The binder covers a surface formed by an exposed β-strand of the target and the helices and loops around it. The target is a putative nucleotidyltransferase from Betaproteobacteria, possibly a single domain of it.

Target sequence: MRVLRALCTDGAPQSAPRLAAMAGLTPPGTRGVLEPLVRQRLVKVHGSGRAQLYELDTRHPLASSLVDLFQGERRRWEELVESIRGALVHDDAITAAWLYGSVARGHDSPDSDLDLALLVETHGVADRVREALMPLEDAQQIRISLTALTKQELLALPEGDRWWTEVVRDGRVLKGAAPDQARRRLGSATP

Starting 65-residue minibinder: MVHDVVLPRESPRGRALLEVLREARRRYGIRGTTVYILLDGTIPVKIYIPREKFEALMREVERRA

Structure prediction before any mutation:
Amino acid sequence: MRVLRALCTDGAPQSAPRLAAMAGLTPPGTRGVLEPLVRQRLVKVHGSGRAQLYELDTRHPLASSLVDLFQGERRRWEELVESIRGALVHDDAITAAWLYGSVARGHDSPDSDLDLALLVETHGVADRVREALMPLEDAQQIRISLTALTKQELLALPEGDRWWTEVVRDGRVLKGAAPDQARRRLGSATP
Amino acid sequence: MVHDVVLPRESPRGRALLEVLREARRRYGIRGTTVYILLDGTIPVKIYIPREKFEALMREVERRA
């Protein structure tokens, strides 16, 4: 599924190493998936040797159905993100909110949790958000792992904090500034 | 049911808890979690989980610690 998703969501032919990176697979694992797909004529290959590029064969009877499946996944993802944003955007006690982790990077499975980080005025805000998210989690059949901190707690994180590094690397902004910008602003504005 | 656990963030038990929560949520029937990162270096965690499965979760945390 992950290799097919990569082929169906990017319209350009791709090398096996790039498909492996996009799919979060090893190069041998990716070739093991590609070879049967080429044999079944679902995937076509261009070039030879290390210059081989792969793409979905749009003439295959299943090609349009696969494209529709993964386009539907993308639409559901964006609708989910907007639903989460809508639960957060009107709460002024939430200074910033970020989606991060493997799901935000697109390395998801149907069972993967969403990682959500909140910069909040008080910890009680996070309790309120936890409860507000439960109906959405039930309706969308997802689970959200919530990590919260205050402005002082963000400033106090050590340099190279592993969790914060992940948030900065992967953080999709739902509210407020981007993660590194939010932290920098707090450092310059501290009373 | 919600259970509250407070552990030092930079401790074997604190690290083990966070690992289990990211890796094995479905195995323990975890409905949701909230992690707080406190100034005193602790992590309070609220875990929405059935009581009997919470005991199994904490046994796994101790095993990994």

All structures and outcomes here come from computation, not laboratory measurement. Each trial alters the working design, the best binder so far. Residues numbered above 100 belong to the target, and the rest to the binder.

## Trial 1

Q: Helix residue Arg26 forms a salt bridge with target Asp111, and loop residue Leu39 rests against Gln152 and Glu153. What do p.Arg26Trp and p.Leu39Ile do together?

A: They bring a large predicted loss, with no reliable binding pose. Either the bulky indole or the β-branched isoleucine could be responsible.

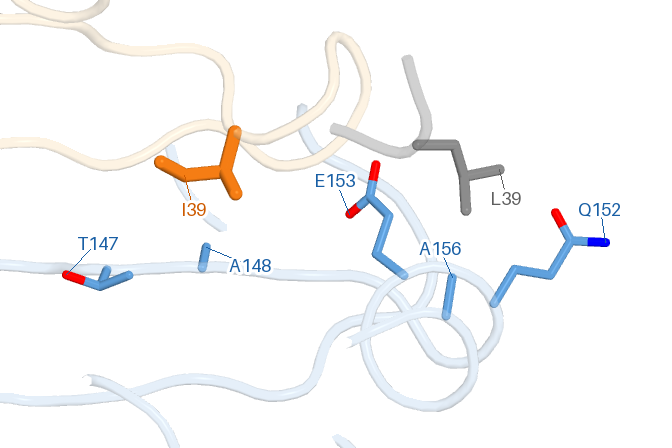
p.Leu39Ile overlaid on the earlier pose near Gln152 and Glu153, with the old side chain gray, the new one orange and target residues blue. Only one of the repeated predictions is pictured each time, with dashes for its possible hydrogen bonds; the text goes by what most predictions agree on, which may be fewer bonds.

## Trial 2

Q: Loop residue Ile30 only grazes target Arg143. How does p.Ile30Glu fare?

A: Predicted affinity decreases sharply, and the binder's placement becomes uncertain. So slight a contact does not explain this, though a charge may be poorly accommodated here.

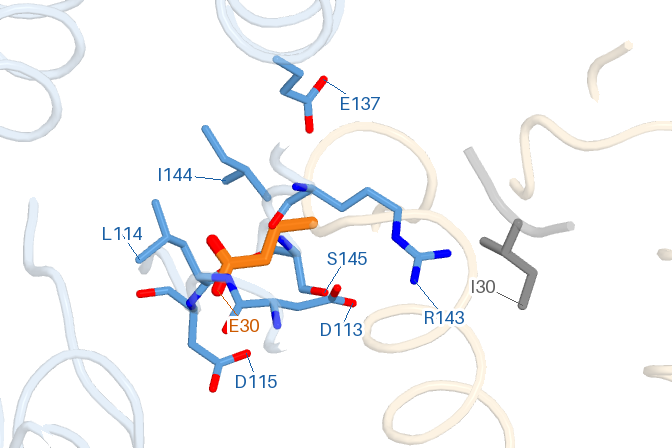
p.Ile30Glu overlaid on the earlier pose near Arg143, Asp113 and Asp115.

## Trial 3

Q: From the binder's first helix, Arg22 makes salt bridges with Asp115 and Glu166. What follows from p.Arg22Ile?

A: It is predicted to diminish binding greatly, leaving no dependable pose. A short hydrocarbon cannot pair with these carboxylates, which probably explains the loss.

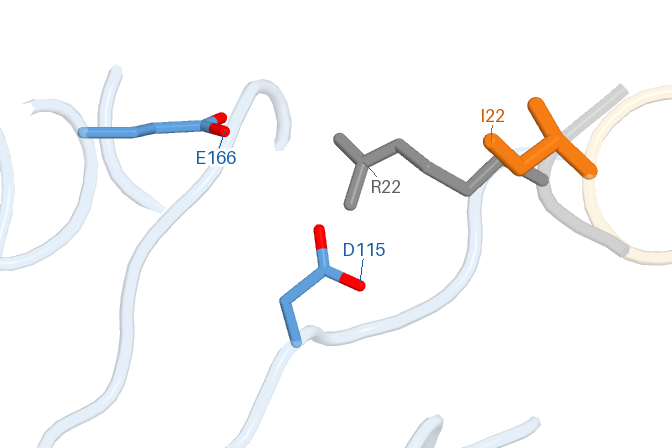
p.Arg22Ile with target Asp115 and Glu166.

## Trial 4

Q: Loop residue Arg9 pairs with target Asp161, and Arg31, on the binder's second strand, with Asp138. What happens with p.Arg9Ala and p.Arg31Tyr?

A: The variant comes out far behind in the prediction, without a settled pose. Both substitutions remove a positive partner for an acid, and either could matter.

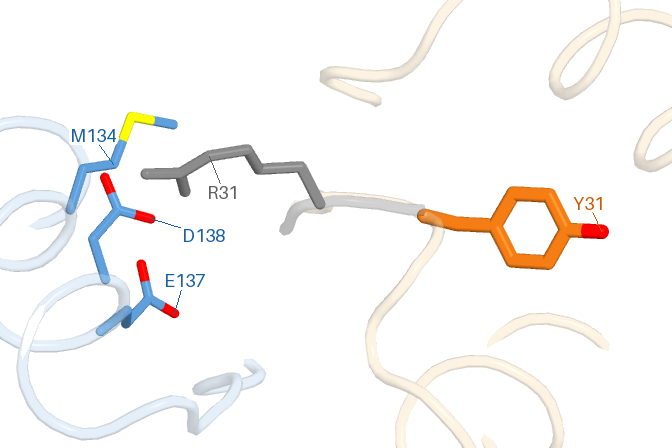
p.Arg31Tyr overlaid on the earlier pose near Met134, Glu137 and Asp138.

## Trial 5

Q: Arg9 bridges to Asp161, while Leu39 lies against Gln152 and Glu153. What is the effect of p.Arg9Glu with p.Leu39His?

A: The pair is predicted to be very harmful, and no trustworthy pose emerges. Glutamate may repel Asp161, or histidine may fit poorly in leucine's place.

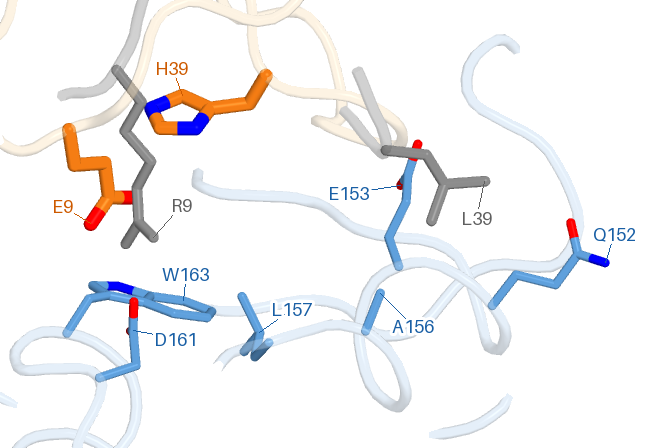
p.Leu39His and p.Arg9Glu overlaid on the earlier pose near Gln152, Glu153 and Asp161.

## Trial 6

Q: Arg26 leans against target Asp111 and pairs with its charge. What does p.Arg26Asp do?

A: It is predicted to be harmless, though no improvement, so Arg26 stays. Asp26 sits near the like charge of Asp111. The salt bridge seems dispensable, so its removal alone is unlikely to explain trial 1.

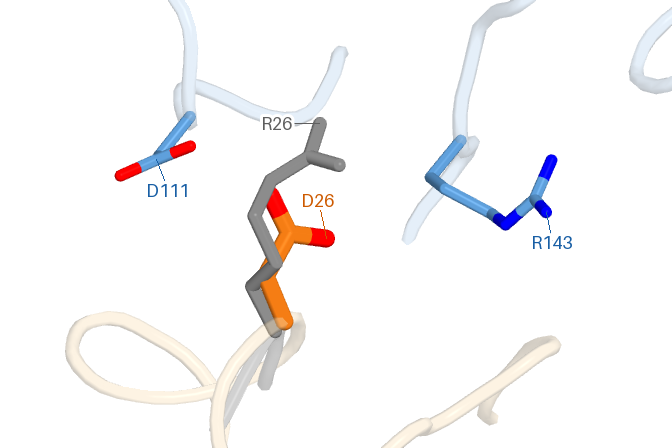
p.Arg26Asp with target Asp111 and Arg143.

## Trial 7

Q: Arg22 engages Asp115 and Glu166, and strand residue Thr33 hydrogen-bonds through its backbone to Arg130 and Leu146. How do p.Arg22Met and p.Thr33Ile fare?

A: Predicted affinity decreases steeply, with no credible pose. Losing Arg22 may be enough, as in trial 3, so the effect of Ile33 remains unknown.

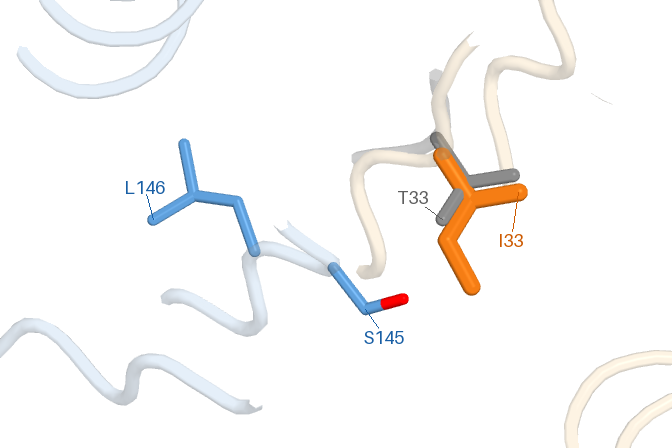
p.Thr33Ile with target Ser145 and Leu146.

## Trial 8

Q: Helix residue Arg25 forms a salt bridge with Asp113 and a hydrogen bond with Ser145. What comes of p.Arg25Asn?

A: Predicted binding is about level, and Arg25 is retained. Asn25 hydrogen-bonds to Asp113 and makes a backbone hydrogen bond with Arg143, which may compensate for the lost charge.

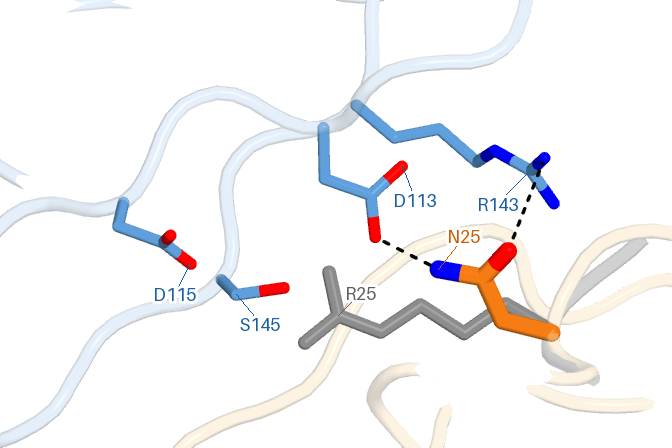
p.Arg25Asn with target Asp113, Arg143 and Ser145.

## Trial 9

Q: Strand residue Ile37 nestles against Thr147 and Trp163 and pairs its backbone with Ala148. What does p.Ile37Val change?

A: The result is a predicted loss. Val37 keeps the backbone pairing but loses the side-chain contacts, suggesting that isoleucine's extra carbon is needed to reach them.

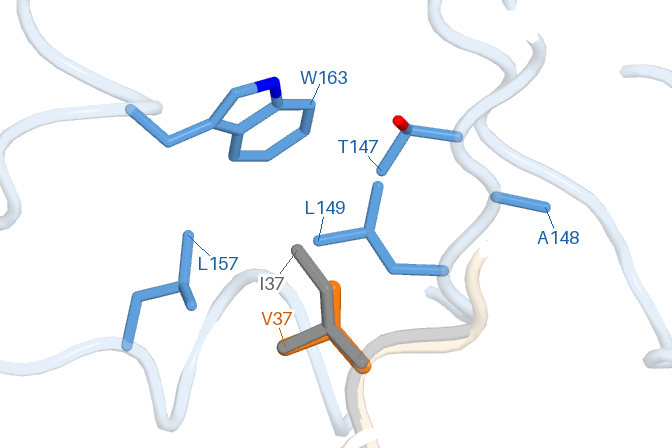
p.Ile37Val with target Thr147, Ala148 and Trp163.

## Trial 10

Q: Arg25 contacts Asp113 and Ser145, and Ile30 brushes Arg143. What about p.Arg25Val with p.Ile30Leu?

A: Together they are predicted to diminish binding severely, and the pose is unresolved. Valine lacks the polar groups that arginine and asparagine offer Asp113, but Leu30 could also contribute.

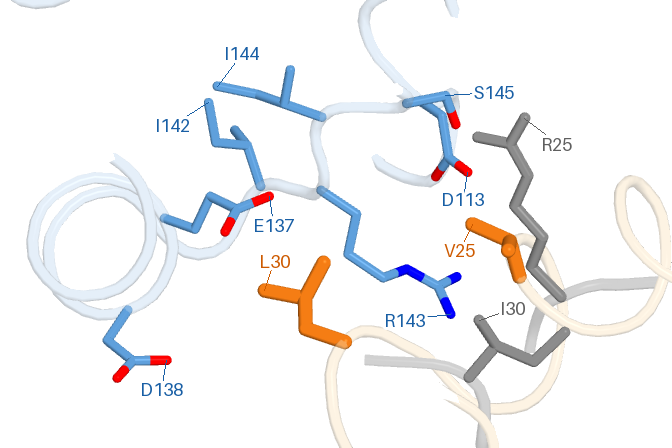
p.Arg25Val and p.Ile30Leu overlaid on the earlier pose near Asp113, Arg143 and Ser145.

## Trial 11

Q: Ile30 has only its faint contact with Arg143. What does p.Ile30Val do?

A: Predicted affinity hardly moves, so Ile30 remains. Val30 makes a backbone hydrogen bond with Arg143, while binder Arg31 now lies near that same positive residue. The two effects may cancel.

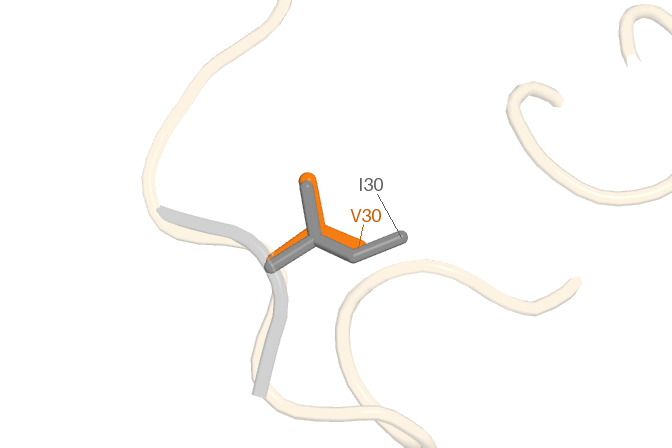
p.Ile30Val, with no target residue near enough to be drawn.

## Trial 12

Q: Thr34, on the binder's second strand, rests against target Leu146. How does p.Thr34Asn fare?

A: Predicted affinity increases, and Asn34 enters the working design. It keeps the Leu146 contact and hydrogen-bonds to Arg130, while Ile37 gains contact with Leu149. The amide's longer reach probably suits the arginine.

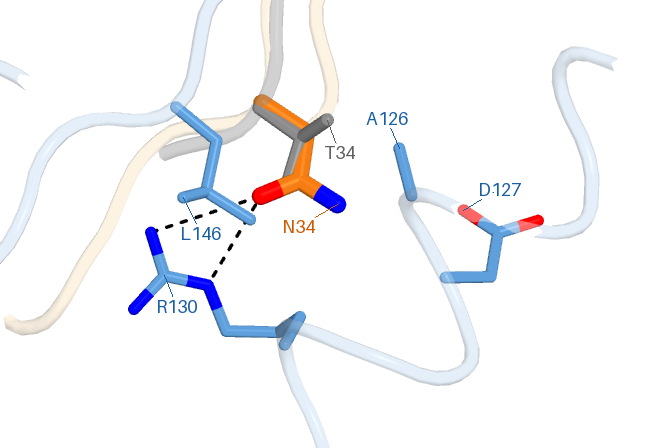
p.Thr34Asn with target Arg130 and Leu146.

## Trial 13

Q: On the binder's third strand, Tyr48 lies against Arg130 and Met134. What follows from p.Tyr48Trp?

A: It is predicted to boost binding and is carried forward. Trp48 has the same partners, so the contacts give no clear reason, though a broader ring may cover them better.

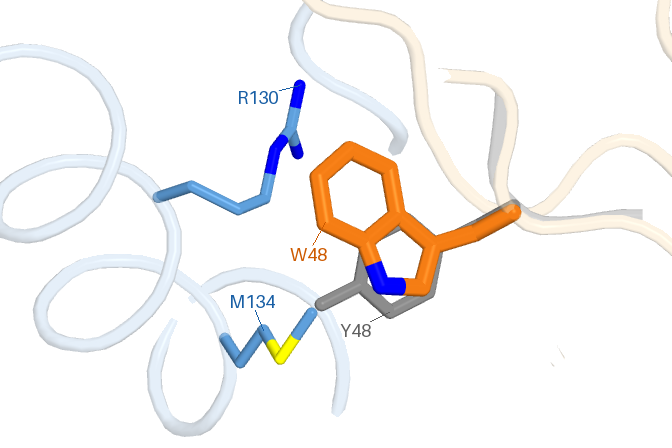
p.Tyr48Trp with target Arg130 and Met134.

## Trial 14

Q: Ile37 now touches Thr147, Leu149 and Trp163. What is the effect of p.Ile37His?

A: A large predicted loss follows, with no convincing pose. A flat, polar imidazole is probably a poor match for this mostly hydrophobic patch.

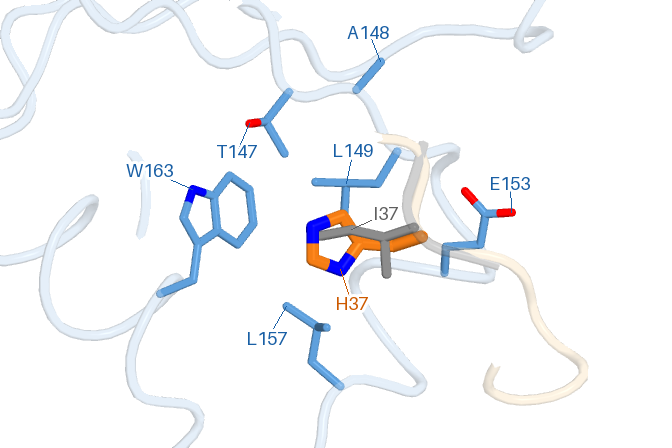
p.Ile37His with target Thr147, Leu149 and Trp163.

## Trial 15

Q: Ile30 skims Arg143, and Asn34 contacts Arg130 and Leu146. What do p.Ile30Val and p.Asn34Ser do together?

A: They come out far behind in the prediction. Val30 again makes a backbone hydrogen bond with Arg143, but Ser34 scarcely reaches Arg130 or Leu146. Since Val30 alone was neutral in an earlier design, the short serine is the likelier cause.

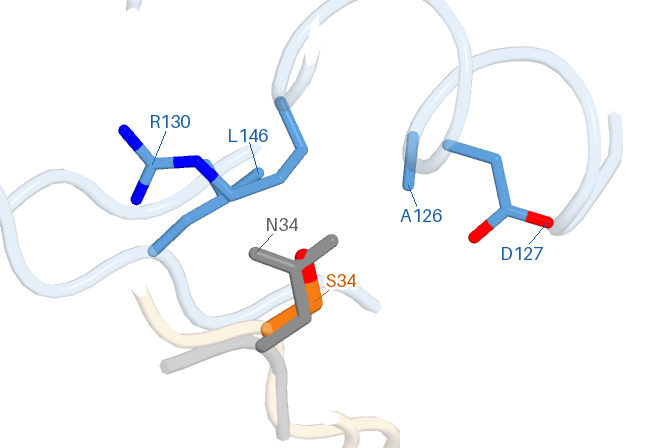
p.Asn34Ser with target Arg130 and Leu146.

## Trial 16

Q: Asn34 hydrogen-bonds to Arg130, and Leu38, on the same strand, rests against His123. What happens with p.Asn34Asp and p.Leu38Asn?

A: Predicted affinity decreases greatly. Asp34 forms a salt bridge with Arg130 but sits near negative Asp127. Asn38 only brushes His123 and Glu153, while Tyr36 gains contact with Ala148. Repulsion, lost packing or both may outweigh the new bridge.

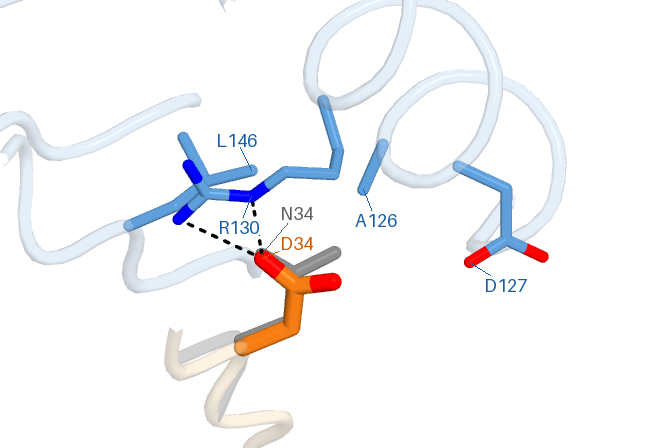
p.Asn34Asp with target Asp127, Arg130 and Leu146.

## Trial 17

Q: Val35 pairs its backbone with Leu146 and Ala148 and touches Thr147, while Trp48 covers Arg130 and Met134. How do p.Val35Ile and p.Trp48Asp fare?

A: The combination is predicted to be very harmful. Ile35 preserves valine's contacts, whereas Asp48 has no lasting contact with the target. That points to the missing ring, although neither substitution is tried alone.

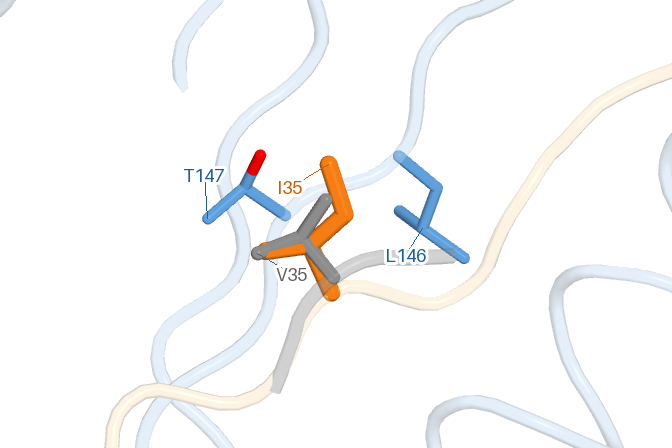
p.Val35Ile with target Leu146 and Thr147.

## Trial 18

Q: Strand residue Gly32 just grazes Arg130, and Leu38 lies against His123. What comes of p.Gly32Ala with p.Leu38Phe?

A: They give a predicted gain, and both are kept. Ala32 and Asn34 now press against Arg130, and Phe38 against His123. Arg31 adds a salt bridge with Glu137, while Leu39 loses Gln152. Better packing from the methyl group, the ring or both may be responsible.

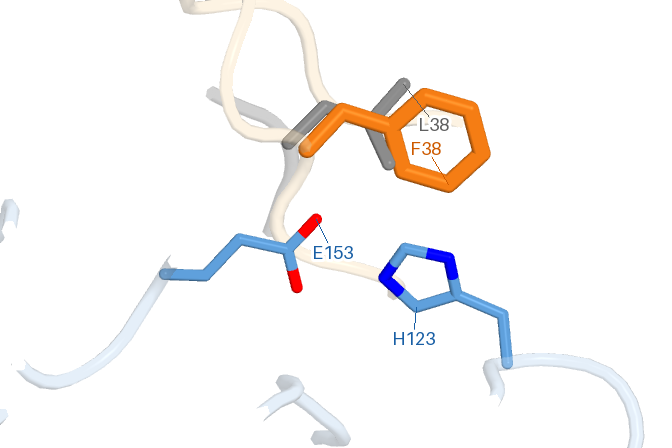
p.Leu38Phe with target His123 and Glu153.

## What the target wants

The best design carries p.Gly32Ala, p.Thr34Asn, p.Leu38Phe and p.Tyr48Trp. It comes out far ahead of the start in the prediction, with a confidently modelled interface.

Final sequence: MVHDVVLPRESPRGRALLEVLREARRRYGIRATNVYIFLDGTIPVKIWIPREKFEALMREVERRA

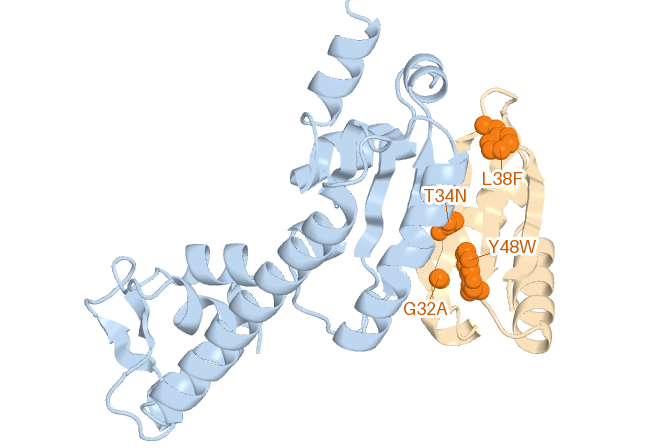
The final complex, with the target pale blue, the binder pale orange and the substituted side chains as orange spheres.

The predictions favor a binder strand that pairs, through Thr33, Val35 and Ile37, with the target backbone at Leu146 and Ala148. Position 37 does best with isoleucine, which reaches Thr147, Leu149 and Trp163. Along the neighboring target helix, they favor a neutral amide at 34 for Arg130 and a large aromatic at 48 over Arg130 and Met134. Ala32 and Phe38 are favored as a pair. Tyr36 and Lys46 also engage Asp127, but are untested.

Among the charged contacts, Arg22 has the clearest support, pairing with Asp115 and Glu166. Arg9 and Arg31 are prudent to keep, though neither is changed alone. Position 25 tolerates asparagine, and position 26 even aspartate.

The predictions argue against removing the charge at 22, placing glutamate at 30, or using valine or histidine at 37. With less certainty, because the evidence comes from paired substitutions, they also disfavor serine or aspartate at 34 and giving up the ring at 48.